# Designing an antibody Fv against a DUF5666 domain-containing protein

The target is a DUF5666 domain-containing protein from unclassified Acidobacteriota: MRGQLLALAMAVIGATTAAQAHHSFAAFYHESQSTSIEGQVVEFQFRAPHAMLLVSARTPEGRMETYAAEWANPRRLGNQGINKDTLKPGDTVVVTGSPGRTASEYKIHLKGIRRASDGWSWGGGRR

The starting Fv, with heavy (HC) and light (LC) chains each numbered sequentially: VH: QITLKESGPTLVKPTQTLTLTCTFSGFSLLLIFLNVSWIRQPPGKALEWLALIFLFDYEYNNPSLKSRLTVTKDTSKNQVVLTMTNMDPVDTATYYCARTGNNNGFEYWGQGTLVTVSS VL: DIQMTQSPSSLSTSVGDRVTITCRASQGIDDYLAWYQQKPGKAPKLLIYEAKKLQSGVASRFSGSGSGTDFTFTISSLQPEDVATYFCQQNLEVPLTFGQGTKLEIK

A model of the two together, with the target as the first chain:
Amino acid sequence: MRGQLLALAMAVIGATTAAQAHHSFAAFYHESQSTSIEGQVVEFQFRAPHAMLLVSARTPEGRMETYAAEWANPRRLGNQGINKDTLKPGDTVVVTGSPGRTASEYKIHLKGIRRASDGWSWGGGRR
Amino acid sequence: QITLKESGPTLVKPTQTLTLTCTFSGFSLLLIFLNVSWIRQPPGKALEWLALIFLFDYEYNNPSLKSRLTVTKDTSKNQVVLTMTNMDPVDTATYYCARTGNNNGFEYWGQGTLVTVSS
Amino acid sequence: DIQMTQSPSSLSTSVGDRVTITCRASQGIDDYLAWYQQKPGKAPKLLIYEAKKLQSGVASRFSGSGSGTDFTFTISSLQPEDVATYFCQQNLEVPLTFGQGTKLEIK
């Protein structure tokens, strides 16, 4: 977890940001950690640059919050059979991924998802 | 009611840095995940997407201009800022900020601001 | 990068006529295509999203069709207020790209 110290992440980001479109997950997420949230889809934004899933879920403290689950680019997801209709508001999902470095932003780097209604899933090749 | 408005200089000299601000009302940059773009249009020409900023202040820039563009977000002022370095007369254009709505198109546009680059 | 090529570049026709504008993407974009109307001195206005879906508040004479690489925008019966430039735009990948536009005029 603390193996990705902010100073190390900042140095990596600083070295590559100008050349590589300034988006490194490690700069914004604790990529060595894994967490899960369970809740209802509020919105599924299937558009460039990354698909985003908003999920209403309970925090560990029991409060209801809207999490932003950042996924992947739409072309890559589309090649895997995912489209703008794969998830709809009201769907119950379990999202697994890396938590954001700023807890008050309620963000997760989506690495796995399961839809409760039919058991459809994506991901799960992560450790 | 959601509105966007561009503000900044209308005349800059070659080699100067342009700074444009998009100010939002009717929604908060903190409370929704935004895909806000800067788009320009030279007089009589096509629209050109310049850059966007979304979730966690990620910036994506048009590769043709990548070293010249910076986009930042100021959530306390409900603003997104475009900085474009080394301006040239070919950069004379109307500059828009635009945001997606609940669909996959730019539903909300500012009125645009014409920036003229000349000596 | 995905190039968007519109045809024709300009069009002059009569009130009441059917107008057709085409847009071709250099790579498949499924239905991630939008159509905009832009009147002189104004910002673009979204008319059609997801290739075929009419934006709220837009007149039903406007429509869109197509998927993949070939897309069509139609005005079923041209009205005087439809004099404008029309643009297609893909929103599947960055950089987001626009067609060069079609200027529509009335004879």

All structures and effects on binding here are computed, not measured.

## Candidate 1

Problem: Can you tell me whether HC F54Y/F56G/Y58R weakens binding?

Solution: It is predicted to strengthen it. HC Y54 keeps the packing against target P49 and M52 and adds hydrogen bonds to H50 and E70. HC R58 turns a hydrogen bond with target E70 into a salt bridge, while HC G56 gives up packing against target E105 and K107. The polar gains plausibly outweigh that loss, and this becomes the working design.

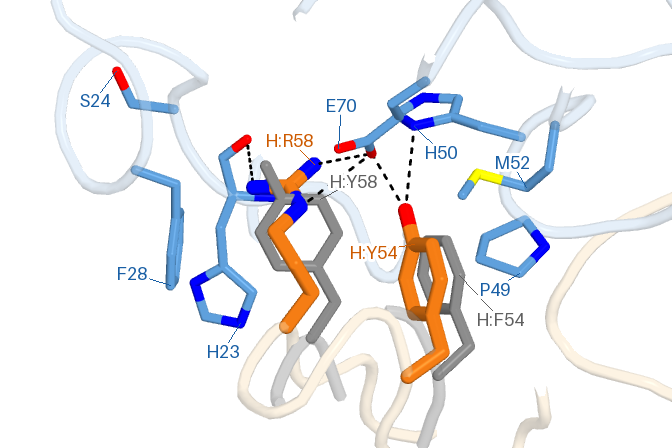
HC Y58R/F54Y near target F28, H50 and E70, with old side chains gray, new ones orange and target residues blue. Each close-up shows one of several predicted models, with close polar atoms joined by dashes; the text goes by what most predictions agree on, which may be fewer bonds.

## Candidate 2

Problem: Is HC L52E/Y54N/Y60H going to bind worse?

Solution: Yes, far worse, by prediction. All three original residues rest against target P49, which probably disfavors such polar replacements. No reliable pose emerges, so the new contacts are unknown.

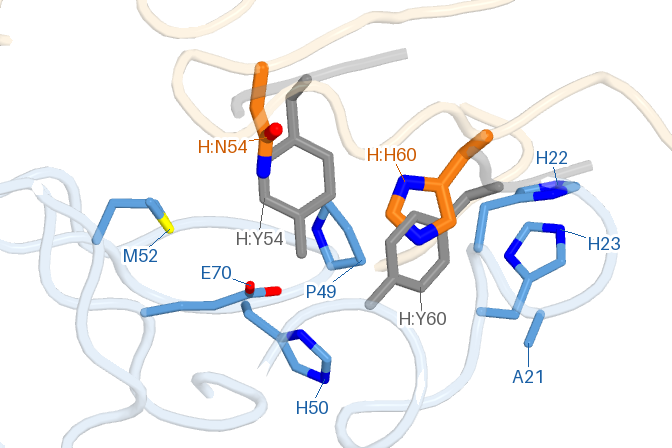
HC Y60H/Y54N near target P49, H50 and E70.

## Candidate 3

Problem: How does HC L52Y/G101P stack up against the working design?

Solution: It is predicted to fall behind. HC Y52 retains contact with target P49, and both new residues gain hydrogen bonds to target R47, while HC Y60 loses its bond to target H50. These contacts do not clearly explain the decline.

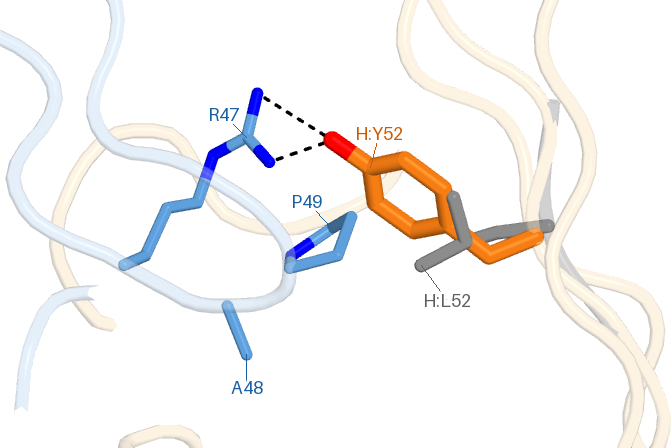
HC L52Y near target R47 and P49, with the old binder overlaid on the new pose.

## Candidate 4

Problem: Which binds more tightly, HC N35G/G56I or the working design?

Solution: The working design, as modelled. HC I56 gains packing and a backbone hydrogen bond with target K107, but HC G35 loses a faint contact. Perhaps more costly, HC Y54 loses its bonds to target H50 and E70.

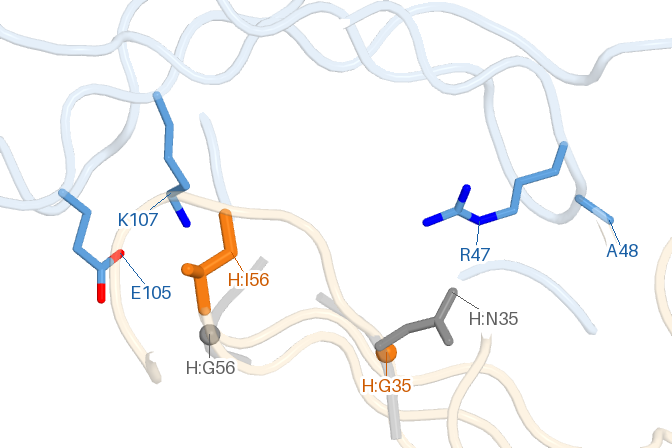
HC G56I/N35G with target R47, A48 and K107.

## Candidate 5

Problem: Might HC L52T with LC L96K make a weaker binder?

Solution: Yes, weaker in the prediction. LC K96 gains a hydrogen bond to the target A48 backbone, but HC T52 leaves target P49 and HC Y54 loses its bond to target H50. The gain apparently cannot cover those losses.

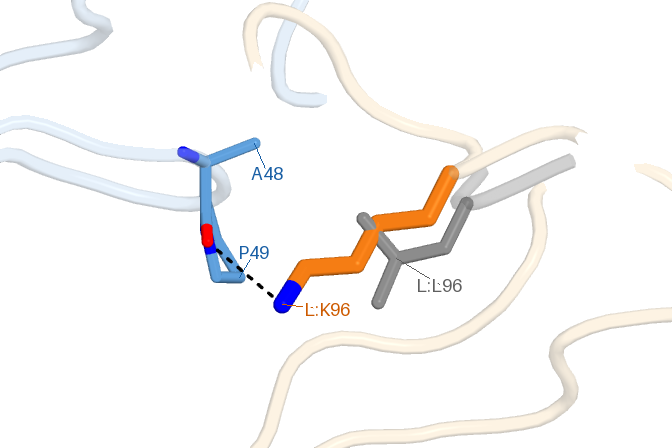
LC L96K beside target A48 and P49.

## Candidate 6

Problem: Will HC I32N/D57T/Y60N bind worse?

Solution: Yes, it is expected to. HC N60 still meets target P49, but neither it nor HC Y54 bonds to target H50. Target K107 loses both the packing from HC I32 and the salt bridge from HC D57, a likely cost.

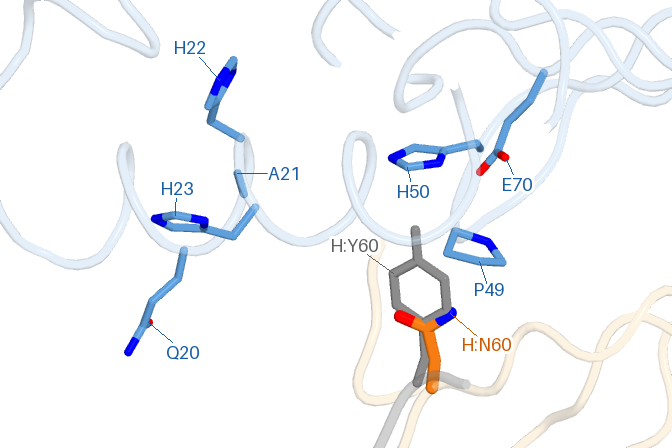
HC Y60N near target H23, P49 and H50.

## Candidate 7

Problem: Where does HC R58Q/Y60F with LC Y32K stand against the working design?

Solution: Behind it in predicted binding. HC F60 packs against target P49 and H50, and LC K32 bonds to the target F46 backbone. However, neutral HC Q58 offers target E70 only a hydrogen bond, and HC Y54 stops bonding to it, probably leaving that carboxylate less well paired.

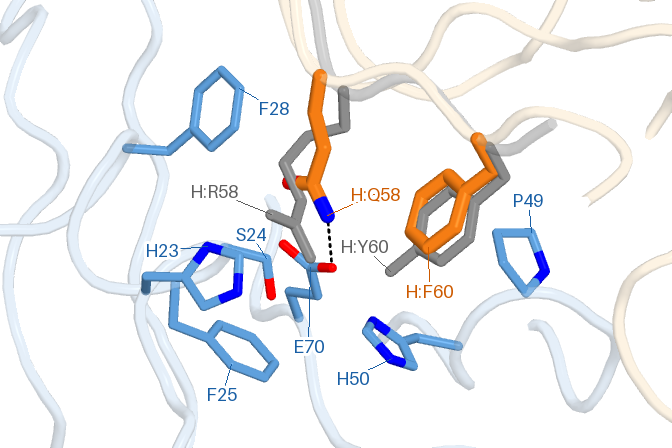
HC R58Q/Y60F near target F28, H50 and E70.

## Candidate 8

Problem: Compare HC D57I plus LC N91I with the working design: which binds tighter?

Solution: The prediction favors the working design. LC I91 preserves a backbone hydrogen bond with target A48. Uncharged HC I57 forfeits the salt bridge to target K107 and only grazes F28, while HC Y54 loses its bond to target E70. Any of these losses may contribute.

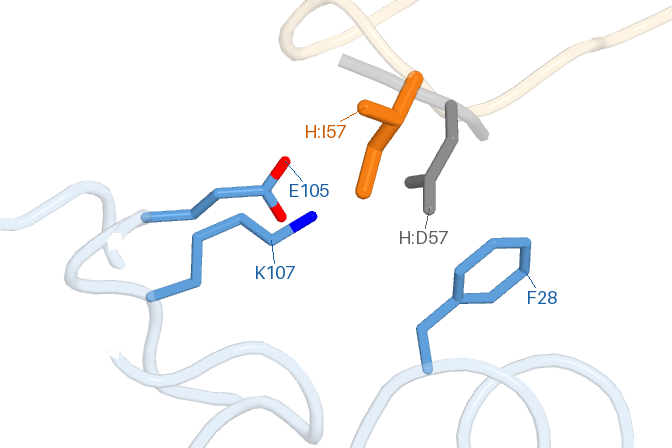
HC D57I near target F28, E105 and K107.

## Candidate 9

Problem: Would you say HC L52Y alone weakens binding?

Solution: Yes, computed binding is weaker. Both side chains lie against target P49, so the contacts offer no explanation. Perhaps the rigid ring fits this spot less comfortably than leucine.

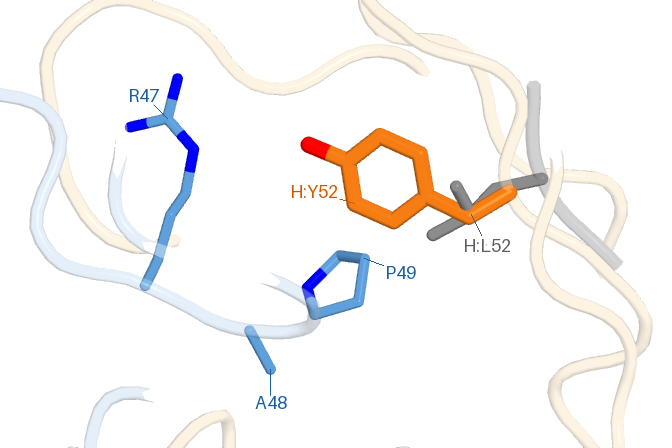
HC L52Y beside target R47, A48 and P49.

## Candidate 10

Problem: Is HC D57V with LC E93M going to bind worse?

Solution: Yes, predicted binding is far worse. HC V57 still touches target F28 and LC M93 lies against target R75, but the salt bridges to target K107 and R75 vanish, as do the hydrogen bonds from HC Y54. Nonpolar contact seems a poor substitute for these charge pairs.

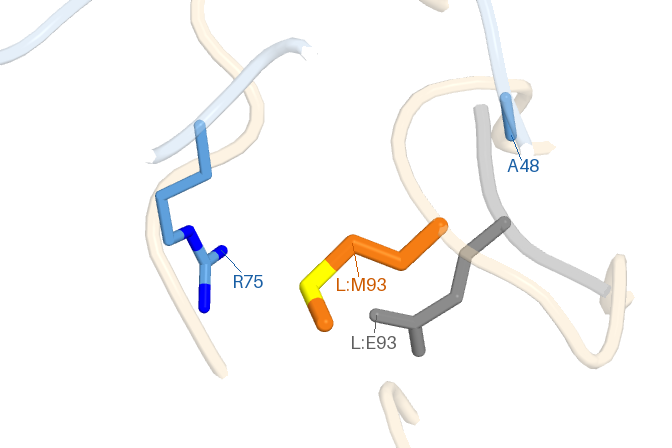
LC E93M near target A48 and R75.

## Candidate 11

Problem: How does HC Y60V/T100V compare with the working design?

Solution: It comes out ahead in the prediction. HC V60 keeps contact with target P49 while dropping a hydrogen bond to H50. HC V100, with a methyl replacing threonine's hydroxyl, packs against target R47, previously only brushed. That may help, though neither mutation is isolated. Both carry forward.

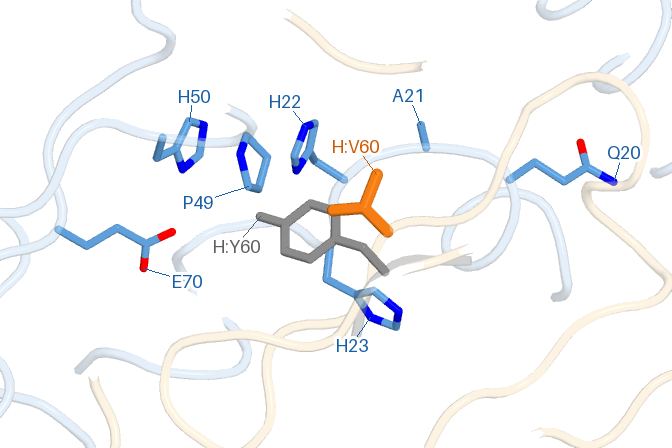
HC Y60V near target H23, P49 and H50.

## Candidate 12

Problem: Which holds the target tighter, HC V60L with LC Y32K or the working design?

Solution: The working design, by a wide predicted margin. HC L60 still meets target P49. LC K32 gains a bond to the target F46 backbone, but HC N104 loses its own, and HC Y54 stops bonding to target H50. Removing the aromatic ring beside target F46 may also hurt.

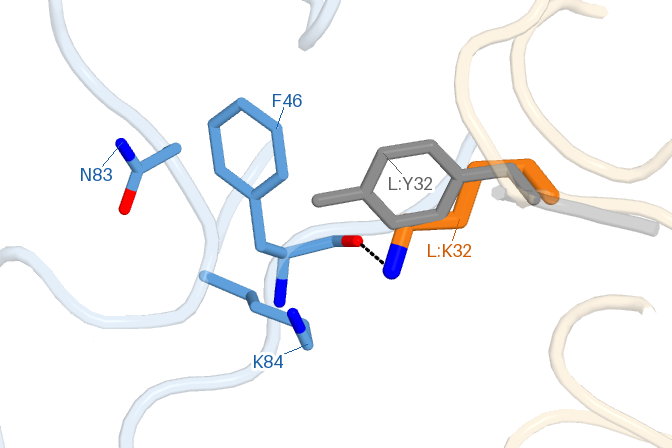
LC Y32K near target F46 and K84.

## Candidate 13

Problem: Can you tell me whether LC Y32F makes a weaker binder?

Solution: A stronger one, in fact, as modelled. Without its hydroxyl, the ring keeps target F46 and also packs against P74, suggesting that this patch prefers a nonpolar aromatic. The gain comes despite LC K53 nearing the like-charged target K84. The mutation joins the working design.

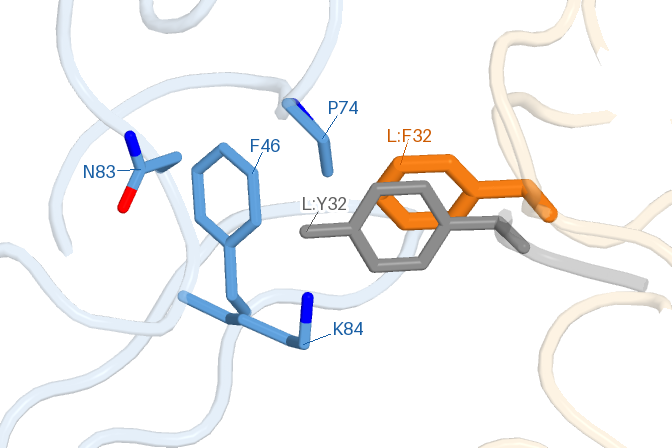
LC Y32F near target F46, P74 and K84.

## Candidate 14

Problem: Will HC I32P/L55F/E59K bind worse?

Solution: Yes, by prediction. HC F55 adds contact with target A68 and HC K59 brushes target H22, but HC P32 abandons target K107 and HC Y54 loses packing against target E70. Proline or the bulkier ring may disturb the loops.

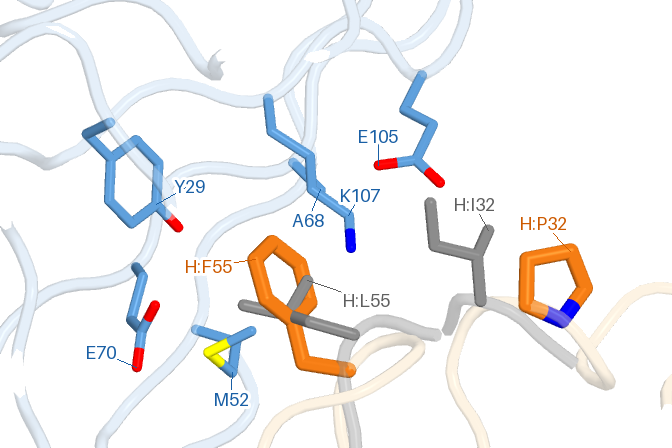
HC L55F/I32P near target M52, A68 and K107.

## Candidate 15

Problem: How does HC R58N fare against the working design?

Solution: It trails in computed binding. Asparagine hydrogen-bonds to target E70 and K107, but the salt bridge to E70 disappears, along with the one from HC D57 to target K107. As in candidate 7, a neutral amide seems unable to replace arginine.

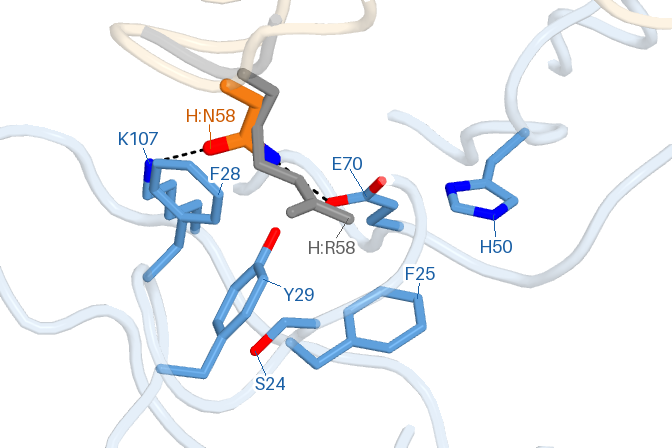
HC R58N near target F28, E70 and K107.

## Candidate 16

Problem: Between LC Q27R/N91Q/L92Y and the working design, which binds more tightly?

Solution: The working design is expected to. LC Q91 stays marginal, and LC Y92 covers target P74 and R75 as leucine does. LC R27 puts a positive charge near target R75, so repulsion is a plausible cause.

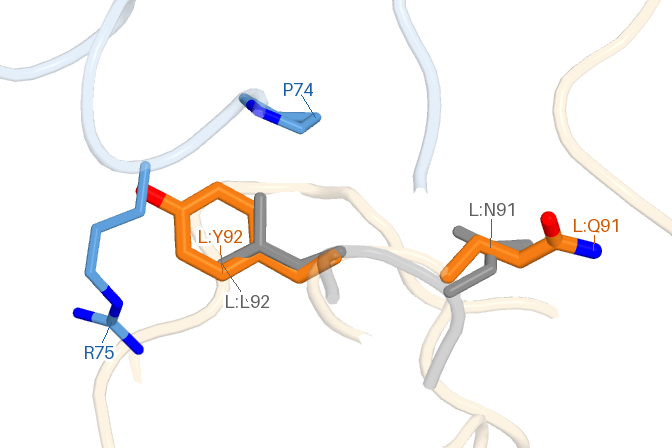
LC L92Y/N91Q near target P74 and R75.

## Candidate 17

Problem: Might HC E59Q/V100T with LC E93D weaken binding?

Solution: Yes, the prediction is weaker. HC position 59 makes no lasting contact either way, and HC T100 loosens the packing against target R47. LC D93 bonds to target N73 instead of pairing with R75, perhaps because aspartate is too short.

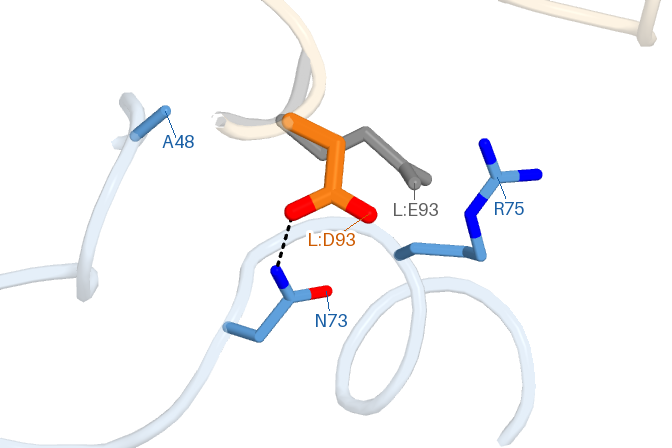
LC E93D near target N73 and R75.

## What the target wants

Candidate 13 is the best overall, combining HC F54Y/F56G/Y58R/Y60V/T100V with LC Y32F, and is predicted to bind far better than the starting Fv.

Its sequence: VH: QITLKESGPTLVKPTQTLTLTCTFSGFSLLLIFLNVSWIRQPPGKALEWLALIYLGDREVNNPSLKSRLTVTKDTSKNQVVLTMTNMDPVDTATYYCARVGNNNGFEYWGQGTLVTVSS VL: DIQMTQSPSSLSTSVGDRVTITCRASQGIDDFLAWYQQKPGKAPKLLIYEAKKLQSGVASRFSGSGSGTDFTFTISSLQPEDVATYFCQQNLEVPLTFGQGTKLEIK

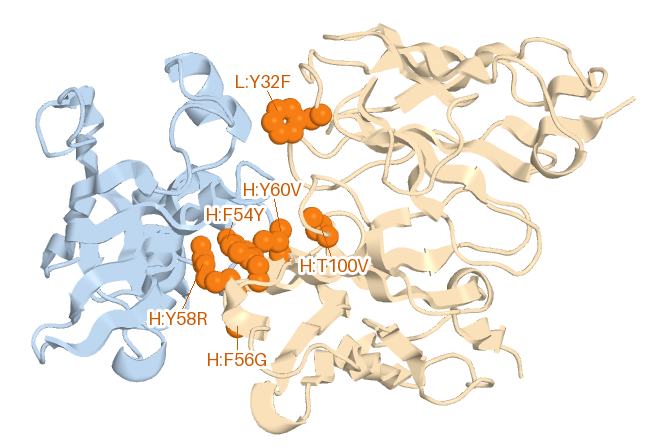
The final complex, with the target pale blue, the binder pale orange and mutated side chains as orange spheres.

The predictions favor matched charges: arginine at HC 58 for target E70, aspartate at HC 57 for target K107, and glutamate at LC 93 for target R75. Tyrosine at HC 54 adds hydrogen bonds to target H50 and E70.

Elsewhere they favor nonpolar packing: HC L52 and V60 on target P49, HC V100 on target R47, HC I32 on target K107, and LC F32 on target F46 and P74. Only the preferences at HC 52, HC 58 and LC 32 rest on single mutations; the others are inferred from combinations.

They disfavor neutralizing or shortening the salt-bridge partners, replacing HC L52 with polar or aromatic residues, and placing positive charge at LC 27 or 32. A new hydrogen bond alone does not promise better predicted binding.